# Mutating a minibinder against a PaaI family thioesterase

The target is a PaaI family thioesterase from a Planctomycetaceae bacterium.

Target sequence: MLHRQVPLLDTLGIEPIEAHKGVARLRMTVDERHLRTLGMLHGGVTATLLDTALGYAVTSLAAEGFHAVTAQLNVNFTRPVSRGEVLEATGLVLHSGSQTAVASGEVRNADGKLIATATGTFLYLRLS

Starting binder sequence: SDDNVEATEEQLEIFRSRVKSAKEEGVAGDYEQLAQAYAAEKAANGSLSDYKQAQLDIINEVLNS

Backbone model:
């Protein structure tokens, strides 16, 4: 899991830290490539970070040969983020059935303040 | 059978922290909807998995305090 190459994660500098037993942690330092006008973190980047955290958490429970595909992601953005801030995203599976899973996630800054929350629904699909 | 996640103390502490943060930040709506869905499932099926029941109990405790 953690050693798998994912081009978008490399492009954005998203660092998977751990993923096991329905929990995942990822880290990202905000730099120029993540910014919108006025120097703030683009909300779409935050959503990508959350989707990744939830997806890694869900995938840690997936049967061999399956991966998780996002069906729904709901994000609440609670604080702006500036260049240079270090963000940690954490995913937690709430339900994992035979074909679907539900997870929640958070992004926090280095001060522990909540940047965003998410819930998501995932489908288990066979890799082929 | 429908839920292959074990209810560990670590996972429940993470979940509790998230519900508390969502309440404090005014974004607890998803957890309110989740609680409603779990209550409906319990009414329809007579029970919830241990993990879902623990989540429901946490949501009710945190959001109704």
């Amino acid at each position: 899991m953690l050693h798998r190459q994912v081009p978008l994660l490399d492009t954005l500098g998203i660092e998977p830290i751990e993923a096991h037993k329905g929990v995942a942690r990822l880290r990202m330092t905000v730099d120029e490539r993540h910014l919108r006008t006025l120097g703030m973190l683009h909300g779409g980047v935050t959503a990508t970070l959350l989707d990744t955290a939830l997806g890694y958490a869900v995938t840690s429970l997936a049967a061999e040969g399956f991966h998780a595909v996002t069906a729904q992601l709901n994000v609440n953005f609670t604080r702006p983020v500036s260049r240079g801030e270090v963000l940690e995203a954490t995913g937690l599976v709430l339900h994992s059935g035979s074909q679907t899973a539900v997870a929640s996630g958070e992004v926090r800054n280095a001060d522990g303040k909540l940047i965003a929350t998410a819930t998501g629904t995932f489908l288990y699909l066979r890799l082929s | 059978s429908d839920d292959n996640v074990e209810a560990t103390e670590e996972q429940l502490e993470i979940f509790r922290s998230r519900v508390k943060s969502a309440k404090e930040e005014g974004v607890a709506g998803d957890y309110e909807q989740l609680a409603q869905a779990y209550a409906a499932e319990k009414a329809a099926n007579g029970s919830l998995s241990d993990y879902k029941q623990a989540q429901l109990d946490i949501i009710n405790e945190v959001l109704n305090s």

Every structure and mutation effect here is inferred from computational prediction, not measured.

## V27H

Q: What does V27H, in the binder's second helix, do to the complex?

A: It is predicted to destabilize the complex severely. Binder V27 rests against target N76 and T78, whereas the histidine mutant cannot be placed reliably. A larger, polar ring probably fits poorly in the space that valine fills.

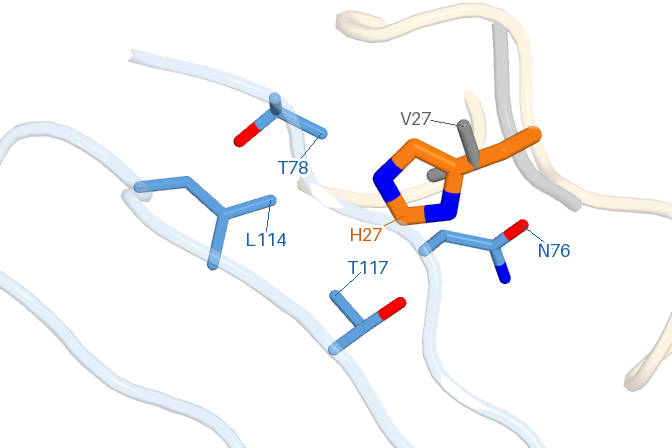
V27H overlaid on the parent's pose near target N76, T78, L114 and T117, with the old side chain gray, the new one orange and target residues blue. Each close-up shows one of several predicted models, with close polar atoms joined by dashes; the description keeps to bonds found in a majority of the models.

## Y31R

Q: How does Y31R, a turn further along that helix, fare?

A: Predicted affinity falls sharply. Binder Y31 only grazes target S104, yet with arginine the binding mode becomes uncertain. So light a contact does not explain the loss.

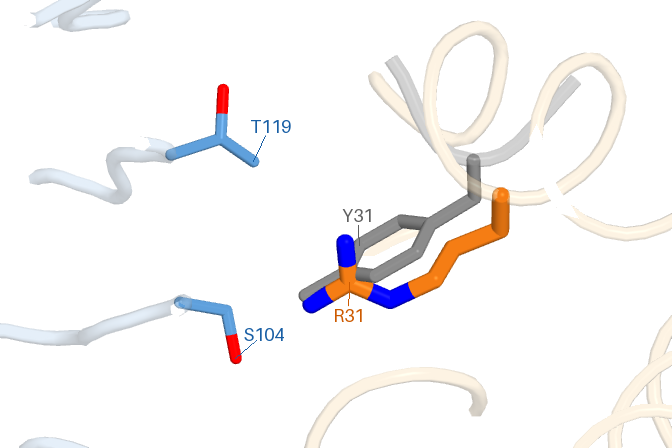
Y31R beside target S104 and T119.

## Q55L

Q: Does the calculation favor Q55L in the binder's third helix?

A: The mutant is disfavored. Binder Q55 lies against target L94 and hydrogen-bonds to its backbone, while leucine cannot make that bond and hardly reaches the residue. Binder L34 and Y38 pick up contacts with L94, but binder D3, I14 and E25 lose theirs with target H95, L92 and L114. The cost may come from this wider rearrangement as well as the missing bond.

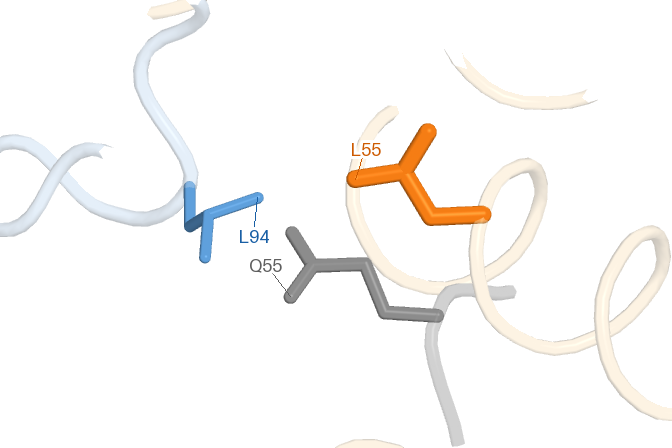
Q55L beside target L94.

## V5R + F15H + Y31K

Q: What follows from V5R + F15H + Y31K, spread over the binder's opening loop and first two helices?

A: The calculation strongly disfavors the combination, and no dependable pose emerges. In the parent sequence, V5 touches target S96, F15 covers target L92 and L94, and Y31 brushes target S104. All three become more polar, which may spoil hydrophobic packing, but their effects cannot be separated.

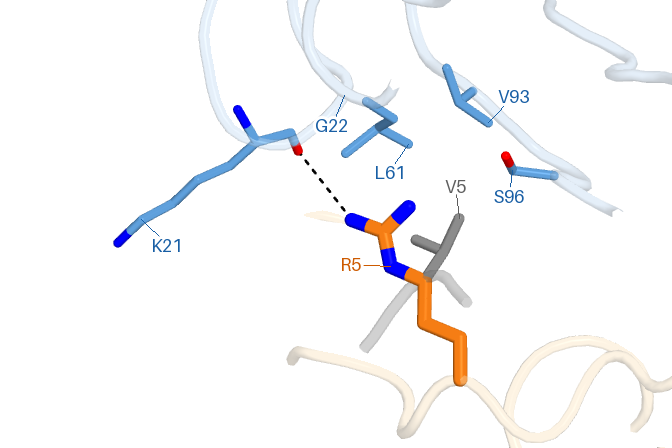
V5R among target K21, G22, L61, V93 and S96.

## R18T

Q: What happens with R18T in the binder's first helix?

A: Predicted affinity drops steeply. Binder R18 stretches across the target's sheet, hydrogen-bonding to T90 and S104 and lying over G105 and E106. The threonine mutant has no trustworthy placement, plausibly because its short, branched side chain cannot span this patch.

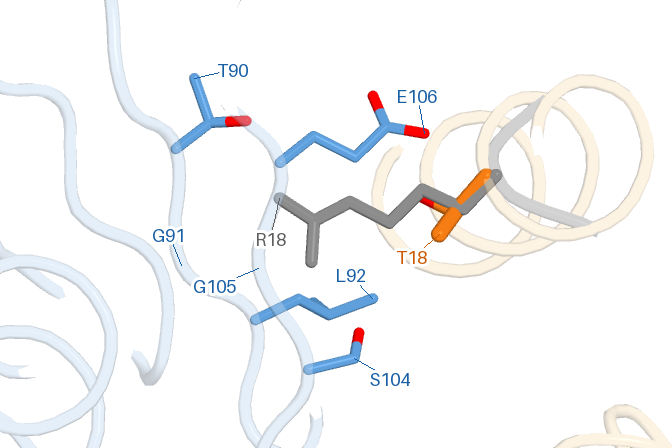
R18T overlaid on the parent's pose near target T90, L92 and S104 to E106.

## Q11K + R18M + E25D

Q: How does the first helix respond to Q11K + R18M + E25D?

A: Predicted affinity rises greatly, and this mutant becomes the parent sequence. Binder M18 gives up arginine's hydrogen bonds but lies across target T90, L92, S104, G105 and E106. Binder K11 keeps the bond to the backbone of target K21 and now leans on that residue too. Binder D25 retains the salt bridge to target R79 and adds contact with T78.

Elsewhere, binder S17 gains a hydrogen bond to target R108, while binder N4 and K52 lose theirs to target S96 and H95. Methionine may suit the patch by offering reach without burying a charge, although no single mutation can be credited.

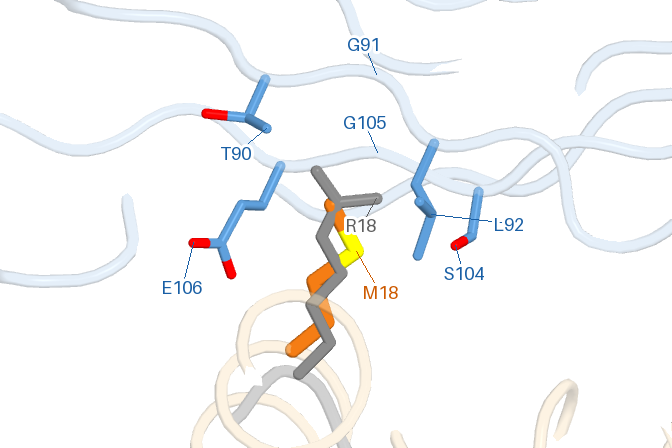
R18M over target T90, L92 and S104 to E106.

## N60Q

Q: Does N60Q, late in the binder's third helix, make a difference?

A: Predicted affinity is essentially unchanged, and the parent sequence stays. Neither amide makes a lasting contact with the target, so the extra methylene probably has little to act on.

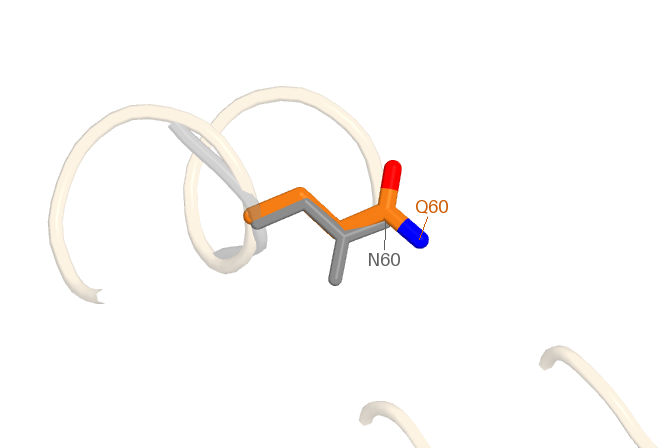
N60Q, with no target residue close enough to be drawn.

## D3E + K11Q + M18Q

Q: What is the effect of D3E + K11Q + M18Q, in the opening loop and first helix?

A: Together they are predicted to destabilize the complex greatly, leaving its geometry unresolved. Binder D3 only skims target S96 and G97, and glutamine at 11 was compatible with the starting pose. Suspicion therefore falls on M18Q, which would put a polar amide beside target L92, but this mutant does not isolate it.

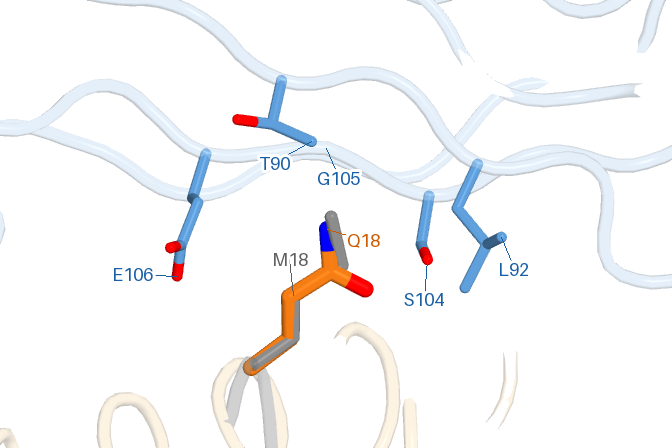
M18Q overlaid on the parent's pose near target T90, L92 and S104 to E106.

## A22Y + V27I + D30Y

Q: What comes of enlarging three binder side chains with A22Y + V27I + D30Y?

A: The mutant is heavily disfavored by the calculation. Binder Y22 finds no stable partner where alanine brushed target L114. Binder I27 keeps target N76 and T78 but loses T117. Binder Y30 touches target L94 and T119, yet forfeits aspartate's hydrogen bonds to N74 and T119. The added bulk may disturb a close polar fit, though the blame cannot be divided.

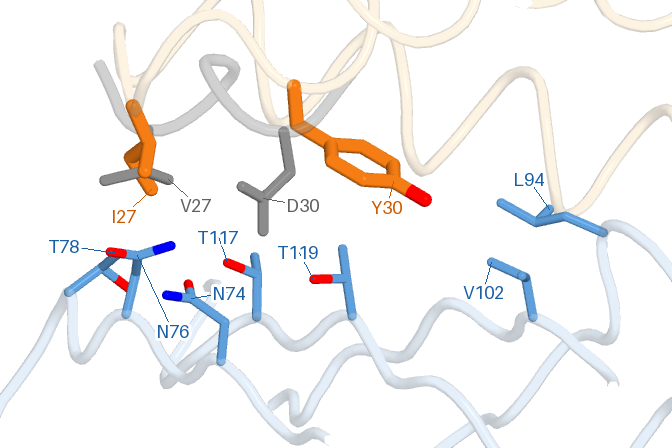
V27I and D30Y near target N74, N76, T78, L94, T117 and T119.

## S21K + Y31R + Q55N

Q: Where does S21K + Y31R + Q55N, with a mutation in each helix, leave the design?

A: Predicted affinity holds about level, so the parent sequence is kept. Binder K21 trades serine's hydrogen bond to target R108 for one to the backbone of target G112, and brings its positive charge close to R108. Binder R31 hydrogen-bonds to target S104, while the shorter N55 loses the backbone bond to target L94.

Gains and losses may cancel. Y31R alone was very costly in the starting binder, so its effect appears to depend on the surrounding sequence.

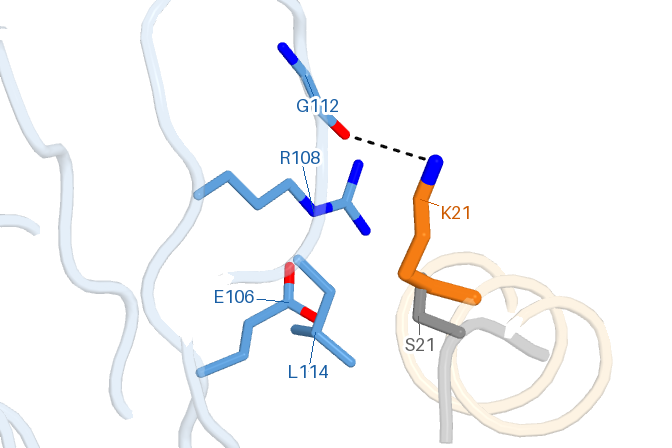
S21K near target E106, R108, G112 and L114.

## V5L + S17Q + Q36E

Q: How is V5L + S17Q + Q36E, in the opening loop and first two helices, judged?

A: Predicted affinity falls a long way, and the binder's position becomes unclear. In the parent sequence, V5 nestles against target L61, H95 and S96, S17 hydrogen-bonds to target R108, and Q36 makes no persistent contact. Longer side chains at 5 or 17 could crowd the interface, but the cause is unresolved.

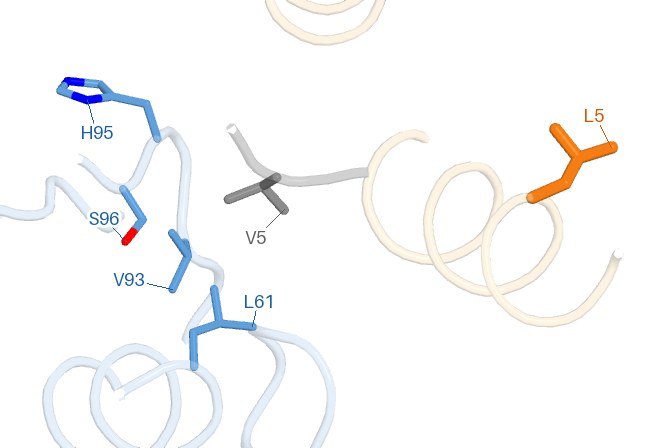
V5L overlaid on the parent's pose near target L61, V93, H95 and S96.

## D3L + K11R + S17V

Q: What does the calculation make of D3L + K11R + S17V, near the binder's N-terminus and along its first helix?

A: It strongly disfavors them and settles on no reliable arrangement. Valine lacks the hydroxyl that binder S17 offers target R108. Arginine keeps the charge of binder K11 but brings a broader tip toward target K21 and L92, while leucine replaces a lightly engaged aspartate. Any of these could contribute.

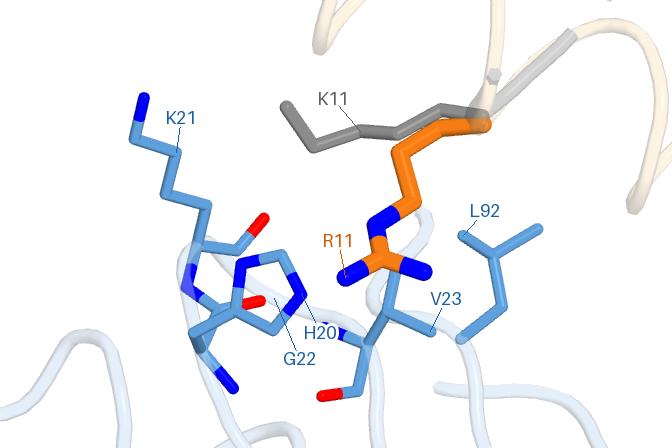
K11R overlaid on the parent's pose near target H20, K21, V23 and L92.

## E10A + S17D + A22I

Q: What results from E10A + S17D + A22I, all in the first helix?

A: A large destabilization of the complex is predicted, with no credible pose. Alanine removes the salt bridge between binder E10 and target R25, and isoleucine adds bulk near target L114. Aspartate at 17 might in principle pair with target R108, but target E106 is also nearby. Which mutation matters most is unknown.

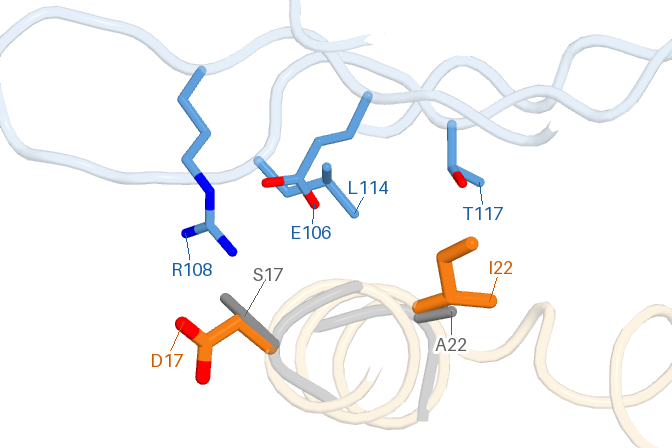
A22I and S17D overlaid on the parent's pose near target E106, R108, L114 and T117.

## F15L

Q: What does F15L, midway along the first helix, do?

A: It is predicted to stabilize the complex and is carried into the parent sequence. Binder F15 touches target L92 and L94, whereas leucine touches only L92. Meanwhile, binder Y31 and K52 gain hydrogen bonds to target S104 and H95. A smaller hydrophobic side chain may let the neighboring helices settle better against the sheet.

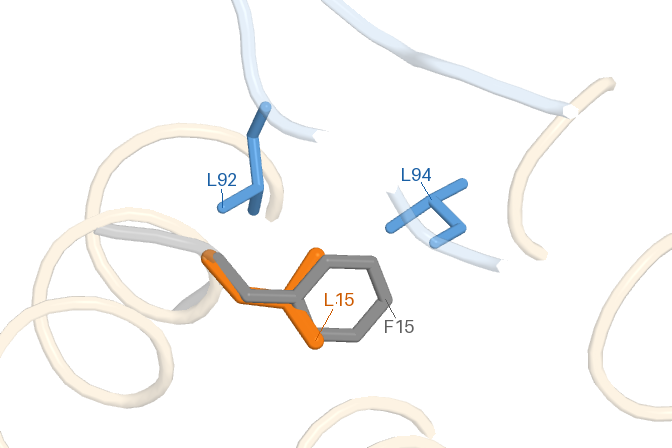
F15L beside target L92 and L94.

## V27L

Q: How does V27L in the second helix compare with the parent sequence?

A: Predicted affinity falls. Valine meets target N76, T78 and T117, but leucine keeps only N76. Nearby, binder D25 loses its salt bridge to target R79 and its contact with L114. Together with the histidine result, this suggests a site shaped for a compact side chain, where hydrophobicity alone is insufficient.

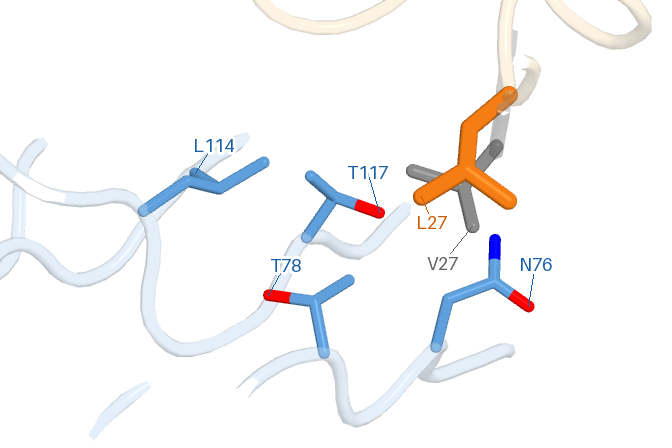
V27L near target N76, T78, L114 and T117.

## L15Y

Q: What is the outcome of L15Y in the first helix?

A: The calculation disfavors it. Tyrosine reaches both target L92 and L94, as phenylalanine did, and the hydrogen bond from binder Y31 to target S104 disappears. Both aromatics thus touch more of the target yet fare worse than leucine, perhaps because a ring hinders the fit of neighboring residues.

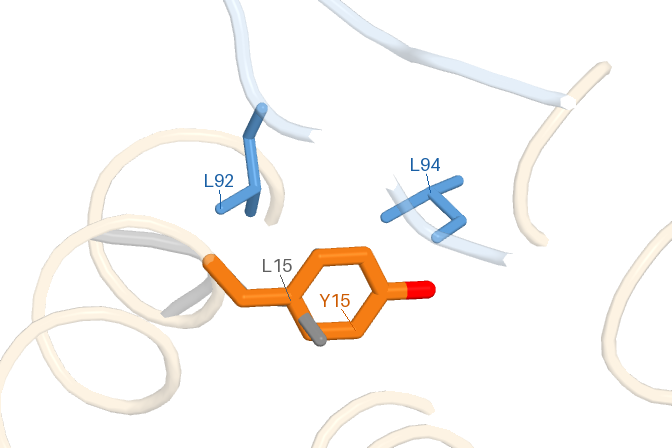
L15Y beside target L92 and L94.

## D25Y

Q: How does D25Y, at the end of the first helix, affect the complex?

A: Predicted stability stays much the same, and the parent sequence keeps D25. Tyrosine loses the salt bridge to target R79, but still rests on target T78 and L114 and adds a hydrogen bond to the L114 backbone. These loops seem to accept either kind of interaction.

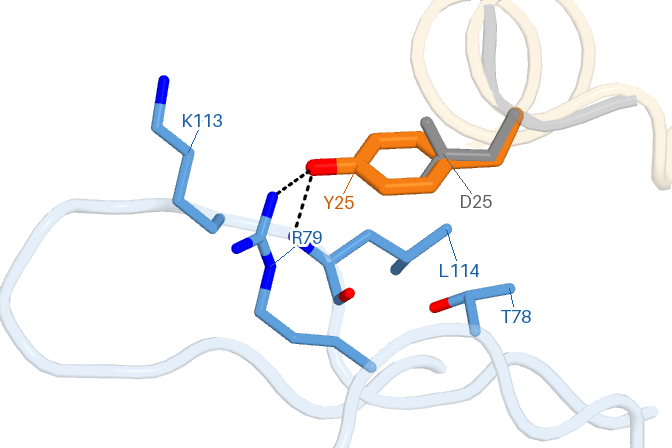
D25Y near target T78, R79, K113 and L114.

## A22D

Q: What happens when A22D places an acid in the first helix?

A: Predicted affinity falls markedly. Alanine merely skims target L114, while aspartate contacts and hydrogen-bonds to target T117. However, binder V27 loses its contact with T117, and binder Y31 its packing against target S104. Crowding and a partly buried charge probably outweigh the new bond.

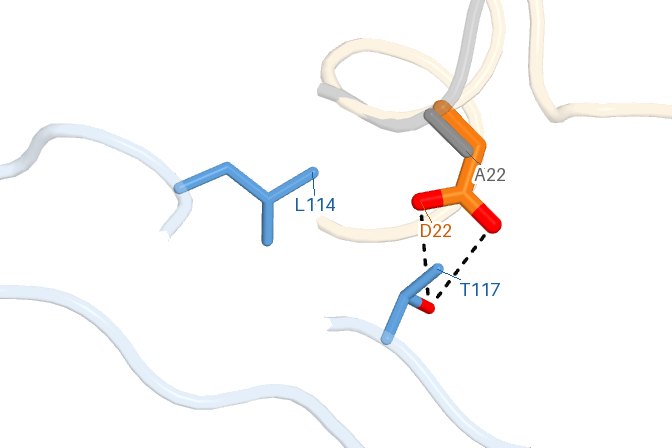
A22D beside target L114 and T117.

## The resulting design

The best design carries Q11K + F15L + R18M + E25D. Its interface is confidently modelled, and its predicted affinity is far above that of the starting binder.

Final binder sequence: SDDNVEATEEKLEILRSMVKSAKEDGVAGDYEQLAQAYAAEKAANGSLSDYKQAQLDIINEVLNS

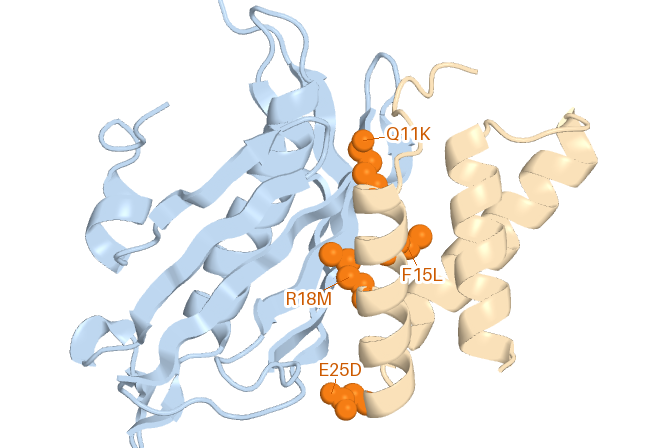
The whole final complex, with the target pale blue, the binder pale orange and side chains that differ from the start as orange spheres.

## What this target wants from a binder

The predictions favor close hydrophobic packing on the target's sheet around L92. Binder I14 and L15 sit there, with leucine preferred to aromatics at 15. A long, nonpolar methionine at binder position 18 extends the coverage to target T90 and S104 through E106, although its benefit is seen only alongside K11 and D25. Binder position 27 favors compact valine against target N76, T78 and T117, and position 22 fares best as alanine.

Polar contacts surround this patch. Binder K11 bonds to the backbone of target K21, and binder S17 and S21 to target R108. Binder D30 pairs with target N74 and T119, and binder Y31 with target S104. Binder Y51, K52 and Q55 engage the target strand from V93 to H95. Several of these roles rest on modelled contacts or combined mutations alone. Binder positions 25 and 60 tolerate the substitutions tried.

The calculations argue against threonine at binder position 18, larger side chains at 27, an acid at 22 and leucine at 55. They also favor judging each new contact by what it displaces elsewhere.